# Recognition of an acyl-CoA thioester hydrolase by a minibinder

The starting design was a 73-residue minibinder that laid one strand along a strand of its target, a Pseudomonas acyl-CoA thioester hydrolase, and rested a helix on the adjoining surface. Nothing was measured in the laboratory: all structures and outcomes described here were computed predictions.

Target sequence: MNEEQLLLPPLPTVVPIAAMEGVVGQDVIDLNGHMGAANYYLVFQRALYPLFRPLGFGVPYRERGLTVFQREAHIRYERELNLGDPISIRSWLVGYDHKRFHHYHEMRKGPDGPLVATIEYVTTNVDLATRRSAPFPADVEARLAVLSEAFASVEIPPGAVRLMNLTASPRTASE

Starting binder sequence: RDDEVKEFRIPVDPDEDDEDDGDDNFKQFAKAMEKAVEELKEENGGGDFHIYSISVRYDEDDPDVPIVKLRVR

Computed backbone of the complex, before any changes:
């Protein structure tokens, strides 16, 4: 792996990010025919790649000796979903600092349907050798800055819960 | 009405027979949520409840232990 010339997908230019369009499958239905509370989390997890891959996270990131860990997650439930119901997930970058970023996601019953659930995360950069939080490498922080600018013109939805006060990046201010 | 916050400390034990890798903390959060929901059901004796939110974070003093908070009615 050429660590200095990592080939990444382009950053999204349309925000919020259209992270997933799909349907509720049998694999997330519990015994009573509804998507179980913990399975909403799994569906949101499946939808992280459109945000994470353009930022450089994934297997190549681990080959650099780095990873990202969830520090916090918070799900709110609004409506139940049943087998075959449509799912649409959209994703926001809410904020970041030198070692963490705050992201928010909405699950709807189809793209124009009612809100079903929300999740927000605080995700931290971790050095695999020390198992401690560590600053983002410069290439990742630069991509966070570009993506954050794209989100500056988009209203943060009322359902977002500020888990962390990551309202401004000191690095962005210093440049 | 009675909104309740339930809190569970849910160690995700690498020594369990689950062959999933213990260094994947996304799976750890999923397992912690699942176990917390199961514990809530046991406390209520299978009674009706509605979960409005679940939050998970690691304890600052014990980073191997998820703390799960559930808001229920």
């Amino acid at each position: 792996m050429n660590e200095e010339q990592l080939l990444l997908p382009p950053l999204p230019t349309v925000v919020p990010i259209a992270a997933m369009e799909g349907v509720v499958g049998q694999d997330v239905i519990d015994l009573n025919g509804h998507m179980g509370a913990a399975n909403y989390y799994l569906v949101f997890q499946r939808a992280l790649y459109p945000l994470f891959r353009p930022l450089g996270f994934g297997v190549p990131y681990r080959e650099r000796g780095l990873t990202v860990f969830q520090r916090e997650a918070h799900i709110r439930y609004e409506r139940e979903l049943n087998l075959g119901d449509p799912i649409s997930i959209r994703s926001w970058l809410v904020g970041y600092d030198h070692k963490r970023f705050h992201h928010y996601h909405e699950m709807r019953k189809g793209p124009d349907g009612p809100l079903v659930a929300t999740i927000e995360y605080v995700t931290t950069n971790v050095d695999l050798a020390t198992r401690r939080s560590a600053p983002f490498p410069a290439d990742v922080e630069a991509r966070l800055a570009v993506l954050s600018e794209a989100f500056a013109s988009v209203e943060i939805p009322p359902g977002a819960v500020r888990l962390m006060n990551l309202t401004a990046s000191p690095r962005t201010a210093s440049e | 009405r009675d909104d309740e916050v339930k809190e569970f400390r849910i160690p995700v034990d690498p020594d369990e027979d689950d062959e999933d890798d213990g260094d994947d903390n996304f799976k750890q959060f999923a397992k912690a949520m699942e176990k917390a929901v199961e514990e809530l059901k046991e406390e209520n004796g299978g009674g009706d409840f509605h979960i409005y939110s679940i939050s998970v974070r690691y304890d600052e003093d014990d980073p191997d232990v998820p703390i799960v908070k559930l808001r229920v009615r």

In the binder's second strand, Tyr52, Ile54 and Val56 formed backbone hydrogen bonds with target Tyr77, Ile75 and Ala73, respectively. From its first helix, Phe29, Ala30 and Met33 gathered around target Tyr41, while Phe26 reached target Gln45, Leu48, Phe52 and Gln70. In the preceding loop, binder Asn25 hydrogen-bonded to the backbone of target Gln70.

A script chose the edits and applied each set to the baseline, the best design at that point.

## Trial 1. Positions 23, 51 and 52

The edits were aspartate 23 to tyrosine in the loop, with isoleucine 51 to serine and tyrosine 52 to tryptophan in the strand. The aspartate had no stable partner, while both strand residues met target Tyr77.

The variant was far inferior by the score and was discarded. Binder Tyr23 lodged against target residues including Tyr49, Phe52 and Phe57, Ser51 only grazed target Tyr77, and Trp52 kept the backbone pairing. The binder also shifted position. That movement or the lost isoleucine packing may have outweighed the new contacts.

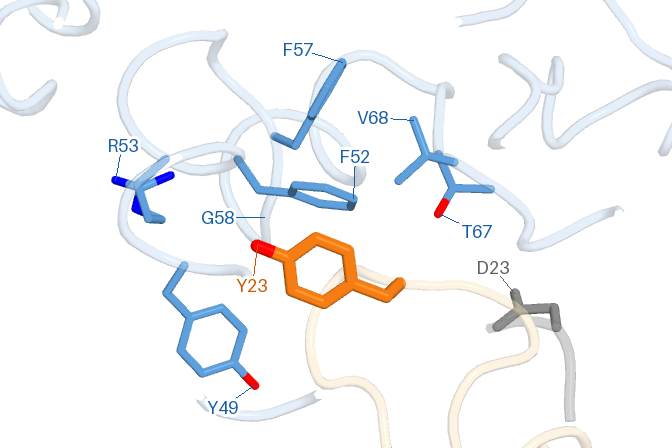
Aspartate 23 to tyrosine near target Tyr49, Phe52 and Phe57, with the old binder overlaid on the new pose, the old side chain gray, the new one orange and target residues blue. Throughout, dashed lines are the polar contacts of just the one model drawn; some don't hold up in repeat predictions, and the text doesn't count them.

## Trial 2. Position 30

In the helix, alanine 30 was changed to tyrosine. Its methyl group had rested against target Tyr41 and Leu42.

This design was superior by the score and became the baseline. The tyrosine kept both neighbours, extended to target Ala38 and hydrogen-bonded to target Asn39. Its ring probably covered surface that alanine left open, while offering a polar tip. Elsewhere, binder Asp23 gained contacts with target Arg62 and Thr67, and binder Phe26 moved toward target Tyr41.

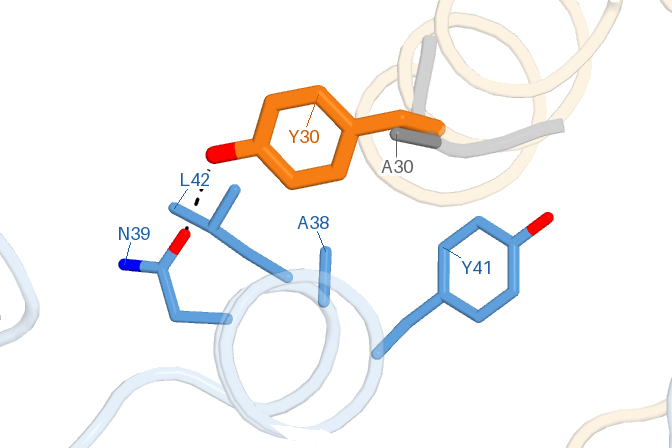
Alanine 30 to tyrosine beside target Ala38, Asn39, Tyr41 and Leu42.

## Trial 3. Positions 20, 33 and 54

This trial combined aspartate 20 to tryptophan, methionine 33 to phenylalanine and isoleucine 54 to phenylalanine. The loop aspartate had formed a salt bridge with target Arg131, the methionine had touched target Tyr41 and Ile75, and the isoleucine had leaned on target Tyr77.

By the score the result was far inferior, and the baseline stood. Binder Trp20 traded the salt bridge for broad packing. Binder Phe33 turned to target Ala37 and Ala38, while binder Phe54 took over the methionine's former partners. The rings may have crowded the junction of helix and strand, although the lost salt bridge could also have mattered.

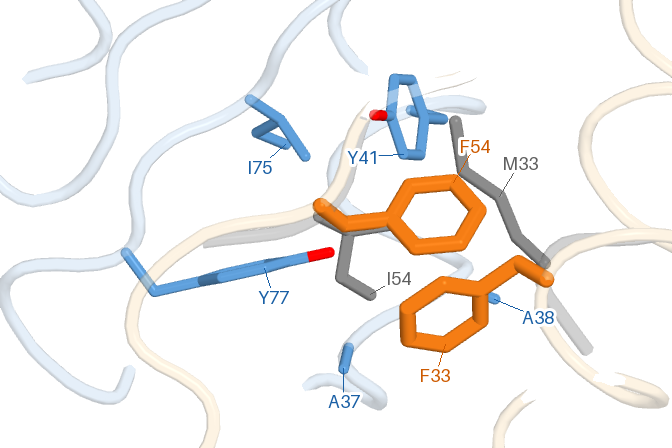
Isoleucine 54 and methionine 33 to phenylalanine, with target Ala37, Ala38, Tyr41, Ile75 and Tyr77.

## Trial 4. Position 55

Serine 55, a strand residue lying against target His74, was changed to histidine.

The score was essentially unchanged, so the edit was dropped. The histidine hydrogen-bonded to target Glu72 and touched target His74 and Leu163. Polar groups must shed water to pair, which may have offset any gain.

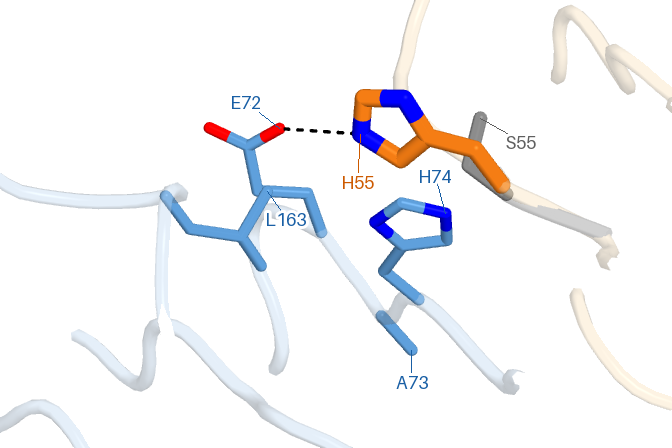
Serine 55 to histidine near target Glu72, His74 and Leu163.

## Trial 5. Positions 23, 30 and 56

Aspartate 23 to glutamate was joined by tyrosine 30 to lysine and valine 56 to leucine. The aspartate had engaged target Arg62 and Thr67, the tyrosine had covered the patch around target Tyr41, and the valine had paired with target Ala73.

The variant was comparable to the baseline by the score and was not kept. Binder Glu23 moved to target Leu48, Phe52 and Gln70, and binder Asp24 inherited its salt bridge to target Arg62. The lysine preserved the tyrosine's packing without the bond to target Asn39, and the leucine added contact with target Tyr41. Lysine's long hydrocarbon stem may have partly replaced the ring.

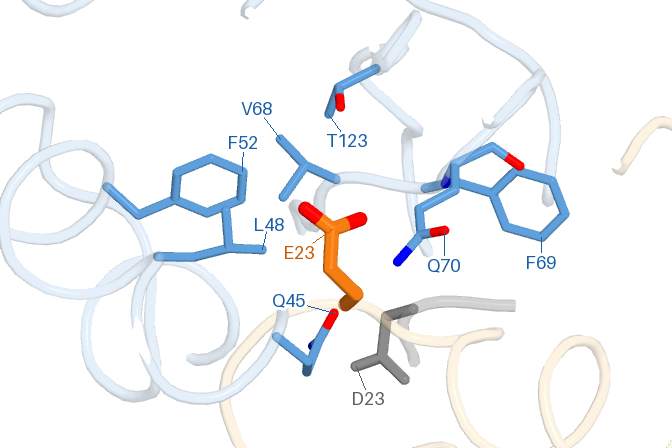
Aspartate 23 to glutamate near target Leu48, Phe52 and Gln70, with the old binder overlaid on the new pose.

## Trial 6. Position 26

The edit was phenylalanine 26 to alanine, at a helix position touching target Tyr41, Leu42 and Gln45.

The design was neither superior nor inferior by the score, and phenylalanine stayed. Alanine reached only target Gln45, while binder Phe29 and Tyr30 picked up nearby contacts. The ring apparently contributed little that its neighbours could not supply.

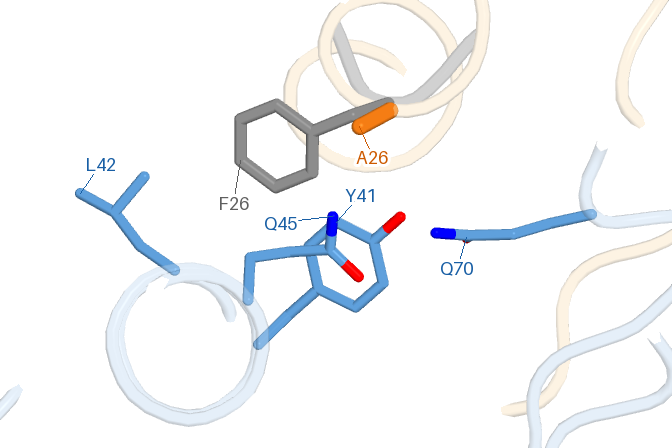
Phenylalanine 26 to alanine beside target Tyr41, Leu42 and Gln45.

## Trial 7. Positions 20, 26 and 55

Here the edits were aspartate 20 to glutamate, phenylalanine 26 to valine and serine 55 to histidine. The old residues had met target Arg131, the helix carrying target Tyr41, and target His74, respectively.

By the score this was a near tie, which left the baseline in place. The glutamate lost the salt bridge, the valine retained target Tyr41 and Gln45, and the histidine again bonded to target Glu72. Binder position 26 once more seemed tolerant of a smaller side chain.

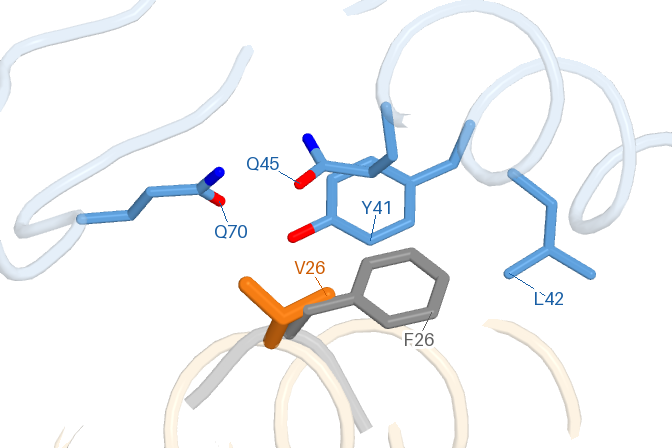
Phenylalanine 26 to valine beside target Tyr41, Leu42 and Gln45.

## Trial 8. Position 52

Tyrosine 52, whose backbone paired with target Tyr77, was changed to glycine.

The score hardly moved, and the edit was not adopted. Glycine maintained the same pairing, suggesting that this position served the interface mainly through its backbone.

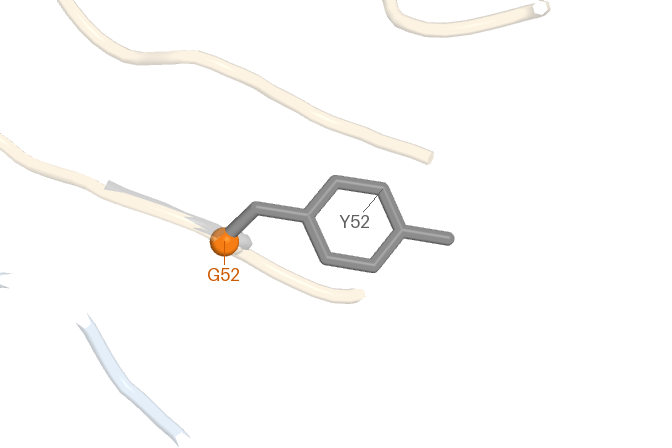
Tyrosine 52 to glycine, with no target residue near enough to be drawn.

## Trial 9. Positions 25, 26 and 33

Asparagine 25 to tryptophan came with phenylalanine 26 to isoleucine and methionine 33 to valine. The asparagine had bonded to the backbone of target Gln70. Both helix residues had touched target Tyr41, and the methionine also reached target Ile75.

The combination proved inferior by the score and was set aside. All those contacts disappeared: the tryptophan settled among target Leu48, Tyr49, Phe52 and Val68, the isoleucine met target Tyr49, and the valine met target Ala38. The new hydrophobic packing probably failed to replace the hydrogen bond and methionine's reach, though no single edit could be blamed.

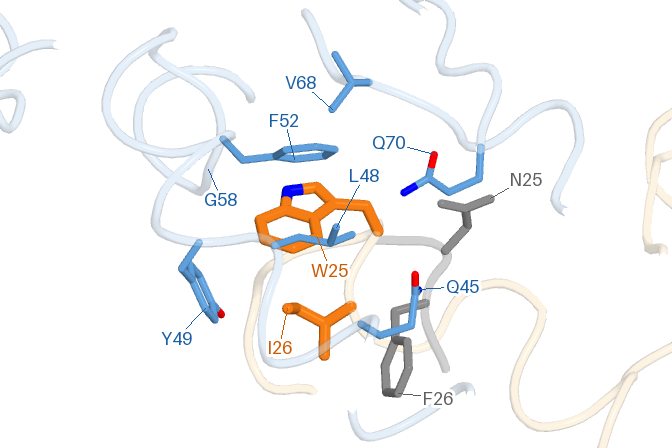
Asparagine 25 to tryptophan and phenylalanine 26 to isoleucine near target Leu48, Tyr49 and Phe52, with the old binder overlaid on the new pose.

## Trial 10. Positions 52, 55 and 66

The edits were tyrosine 52 to leucine, serine 55 to asparagine and proline 66 to valine. The tyrosine had paired with target Tyr77 and the serine had touched target His74. The proline, in the third strand, had no lasting target contact.

The result was superior by the score, and all three edits entered the baseline. Binder Asn55 hydrogen-bonded to both target Glu72 and His74, as suits an amide that can donate and accept. The leucine kept the backbone pairing, and binder Asp24 replaced Asp23 at target Arg62. The valine stayed off the interface but may have suited a strand better than proline. These contributions were not separated.

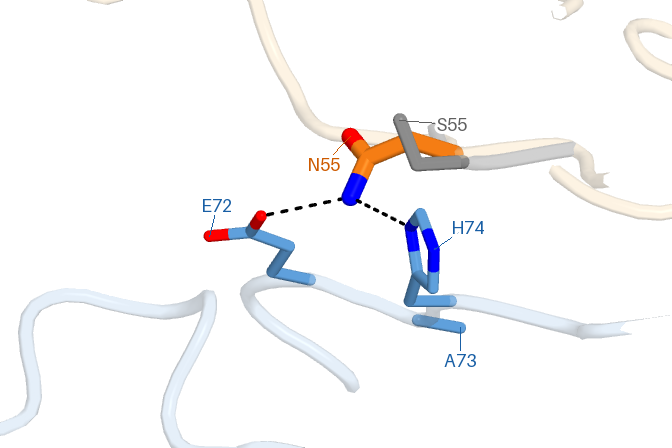
Serine 55 to asparagine opposite target Glu72, Ala73 and His74.

## Trial 11. Positions 25, 53 and 58

This trial joined asparagine 25 to glutamine, serine 53 to glutamate and tyrosine 58 to tryptophan. The asparagine had met target Phe69 and Gln70. Along the strand, the serine had touched target Arg76, and the tyrosine target Phe69.

The design came out about level by the score and was not retained. Glutamine preserved the asparagine's contacts, glutamate bonded to target His74, and tryptophan added bonds to target Gln70 and Arg71. Binder Asp24 lost its salt bridge, so gains and losses may have cancelled.

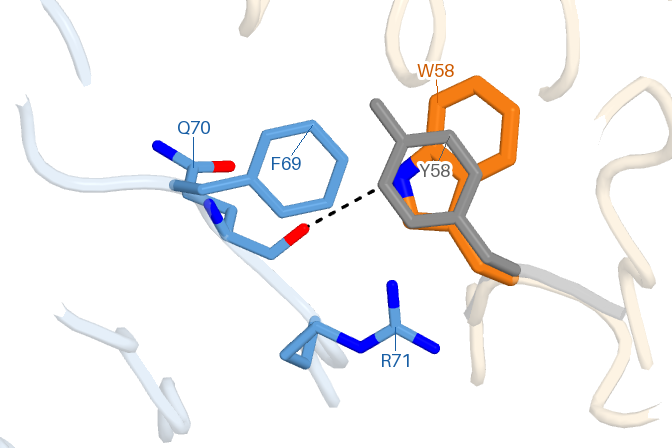
Tyrosine 58 to tryptophan beside target Phe69, Gln70 and Arg71.

## Trial 12. Position 22

Glycine 22, which only brushed target Thr67 from the loop, was changed to serine.

No clear difference appeared in the score, and glycine remained. The serine reached target Phe52, and binder Asp23 gained target Val68. The loop seemed able to adopt several similarly favourable arrangements.

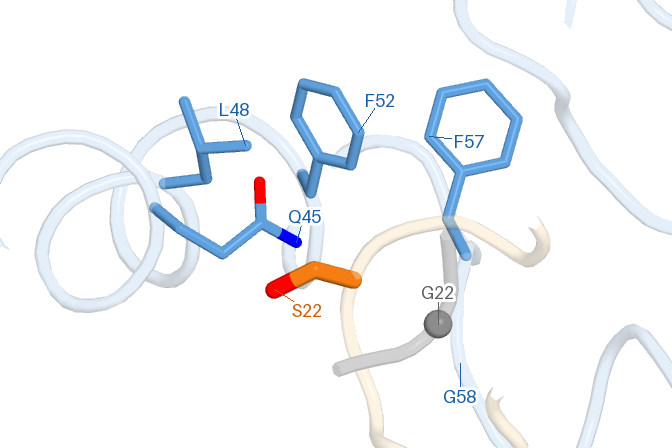
Glycine 22 to serine near target Leu48, Phe52 and Phe57.

## Trial 13. Position 23

The edit was aspartate 23 to valine. In this baseline the aspartate lay against target Phe52 and Gln70 and hydrogen-bonded to the latter.

The two designs were roughly equivalent by the score, so the baseline held. Valine kept both neighbours without the hydrogen bond. A nonpolar group beside the aromatic ring may have compensated for that loss.

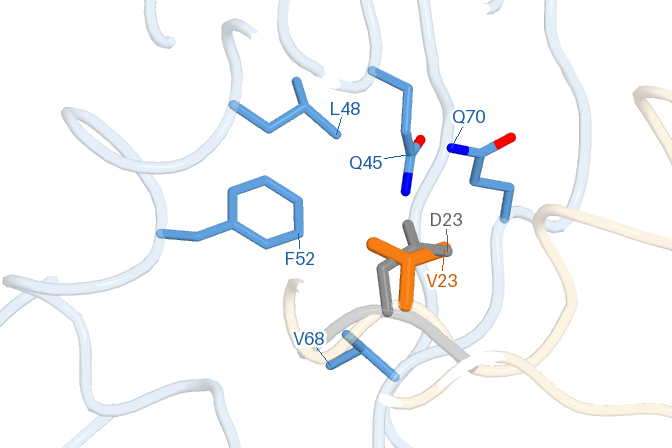
Aspartate 23 to valine near target Phe52, Val68 and Gln70.

## Trial 14. Position 58

Tyrosine 58 to tryptophan was now tried alone. The tyrosine had rested on target Phe69.

The variant was on a par with the baseline by the score and was not carried forward. Tryptophan retained that contact and added packing on target Arg71 and hydrogen bonds with target Gln70 and Arg71. The contacts did not explain the absence of a gain.

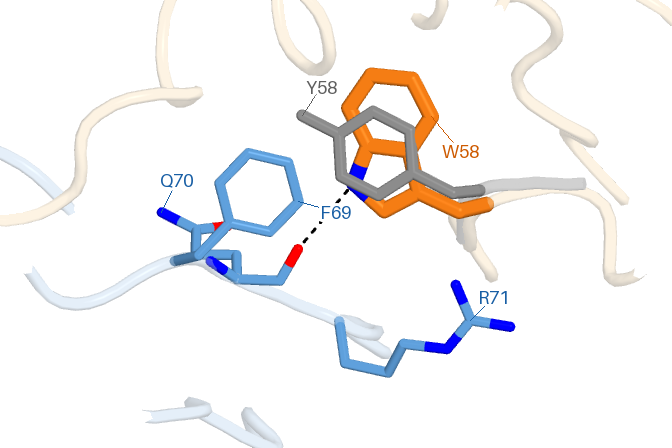
Tyrosine 58 to tryptophan with target Phe69, Gln70 and Arg71.

## Trial 15. Position 56

Valine 56 was changed to arginine. The valine had both paired with target Ala73 and nestled against it.

Arginine was inferior by the score, and valine was kept. The backbone pairing survived, but the side chain went to target Tyr41. Binder Tyr30 lost target Leu42, and binder Met33 lost target Ile75. A long, charged residue probably disturbed this largely nonpolar cluster.

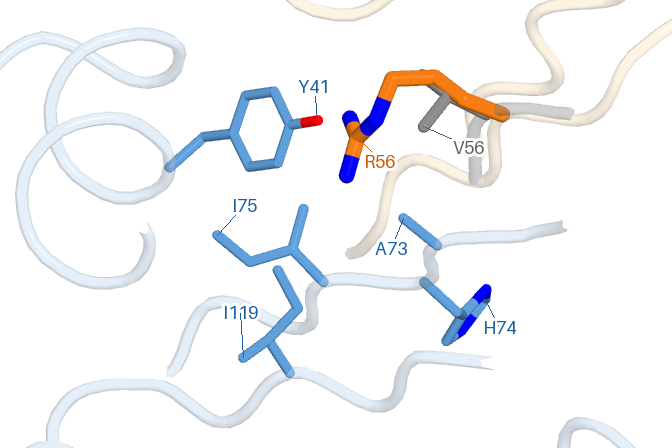
Valine 56 to arginine among target Tyr41, Ala73 and Ile75.

## The resulting design

The best design came from trial 10 and carried alanine 30 to tyrosine, tyrosine 52 to leucine, serine 55 to asparagine and proline 66 to valine. It was superior to the start by the score, and its interface was predicted with confidence.

Final binder sequence: RDDEVKEFRIPVDPDEDDEDDGDDNFKQFYKAMEKAVEELKEENGGGDFHILSINVRYDEDDPDVVIVKLRVR

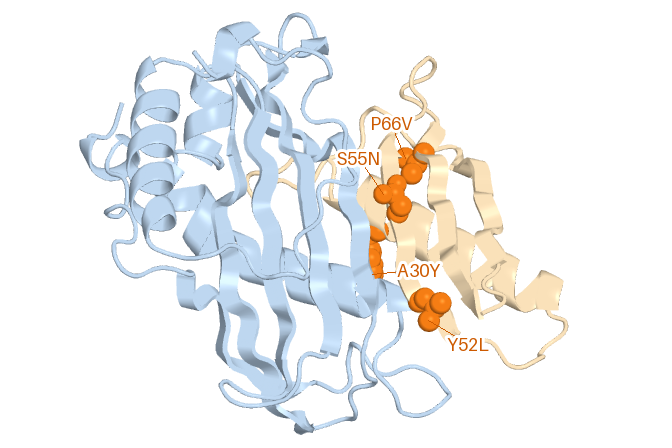
The final complex, with the target pale blue, the binder pale orange and side chains that differ from the start as orange spheres.

## What the target asked of a binder

The predictions favoured a strand paired through binder positions 52, 54 and 56 with target Tyr77, Ile75 and Ala73, beside a helix enclosing target Tyr41. Tyrosine at binder position 30, large and polar-tipped, gave the only gain traceable to a single edit. Asparagine at binder position 55 suited target Glu72 and His74, though it shared credit with the edits at 52 and 66.

The favoured binder also kept a hydrogen-bonding amide at 25, flexible methionine at 33 and aliphatic side chains at 51, 54 and 56. Its Phe29 sat in the interface but was never varied. Its position 26, the side chain at 52 and loop positions 22 and 23 allowed some latitude.

The predictions argued against arginine at binder position 56. Less certainly, because the edits came in groups, they also argued against phenylalanines at both 33 and 54, serine at 51, and bulky aromatics at loop positions 20, 23 and 25. Extra contacts alone did not ensure better predicted binding, particularly when they displaced existing ones.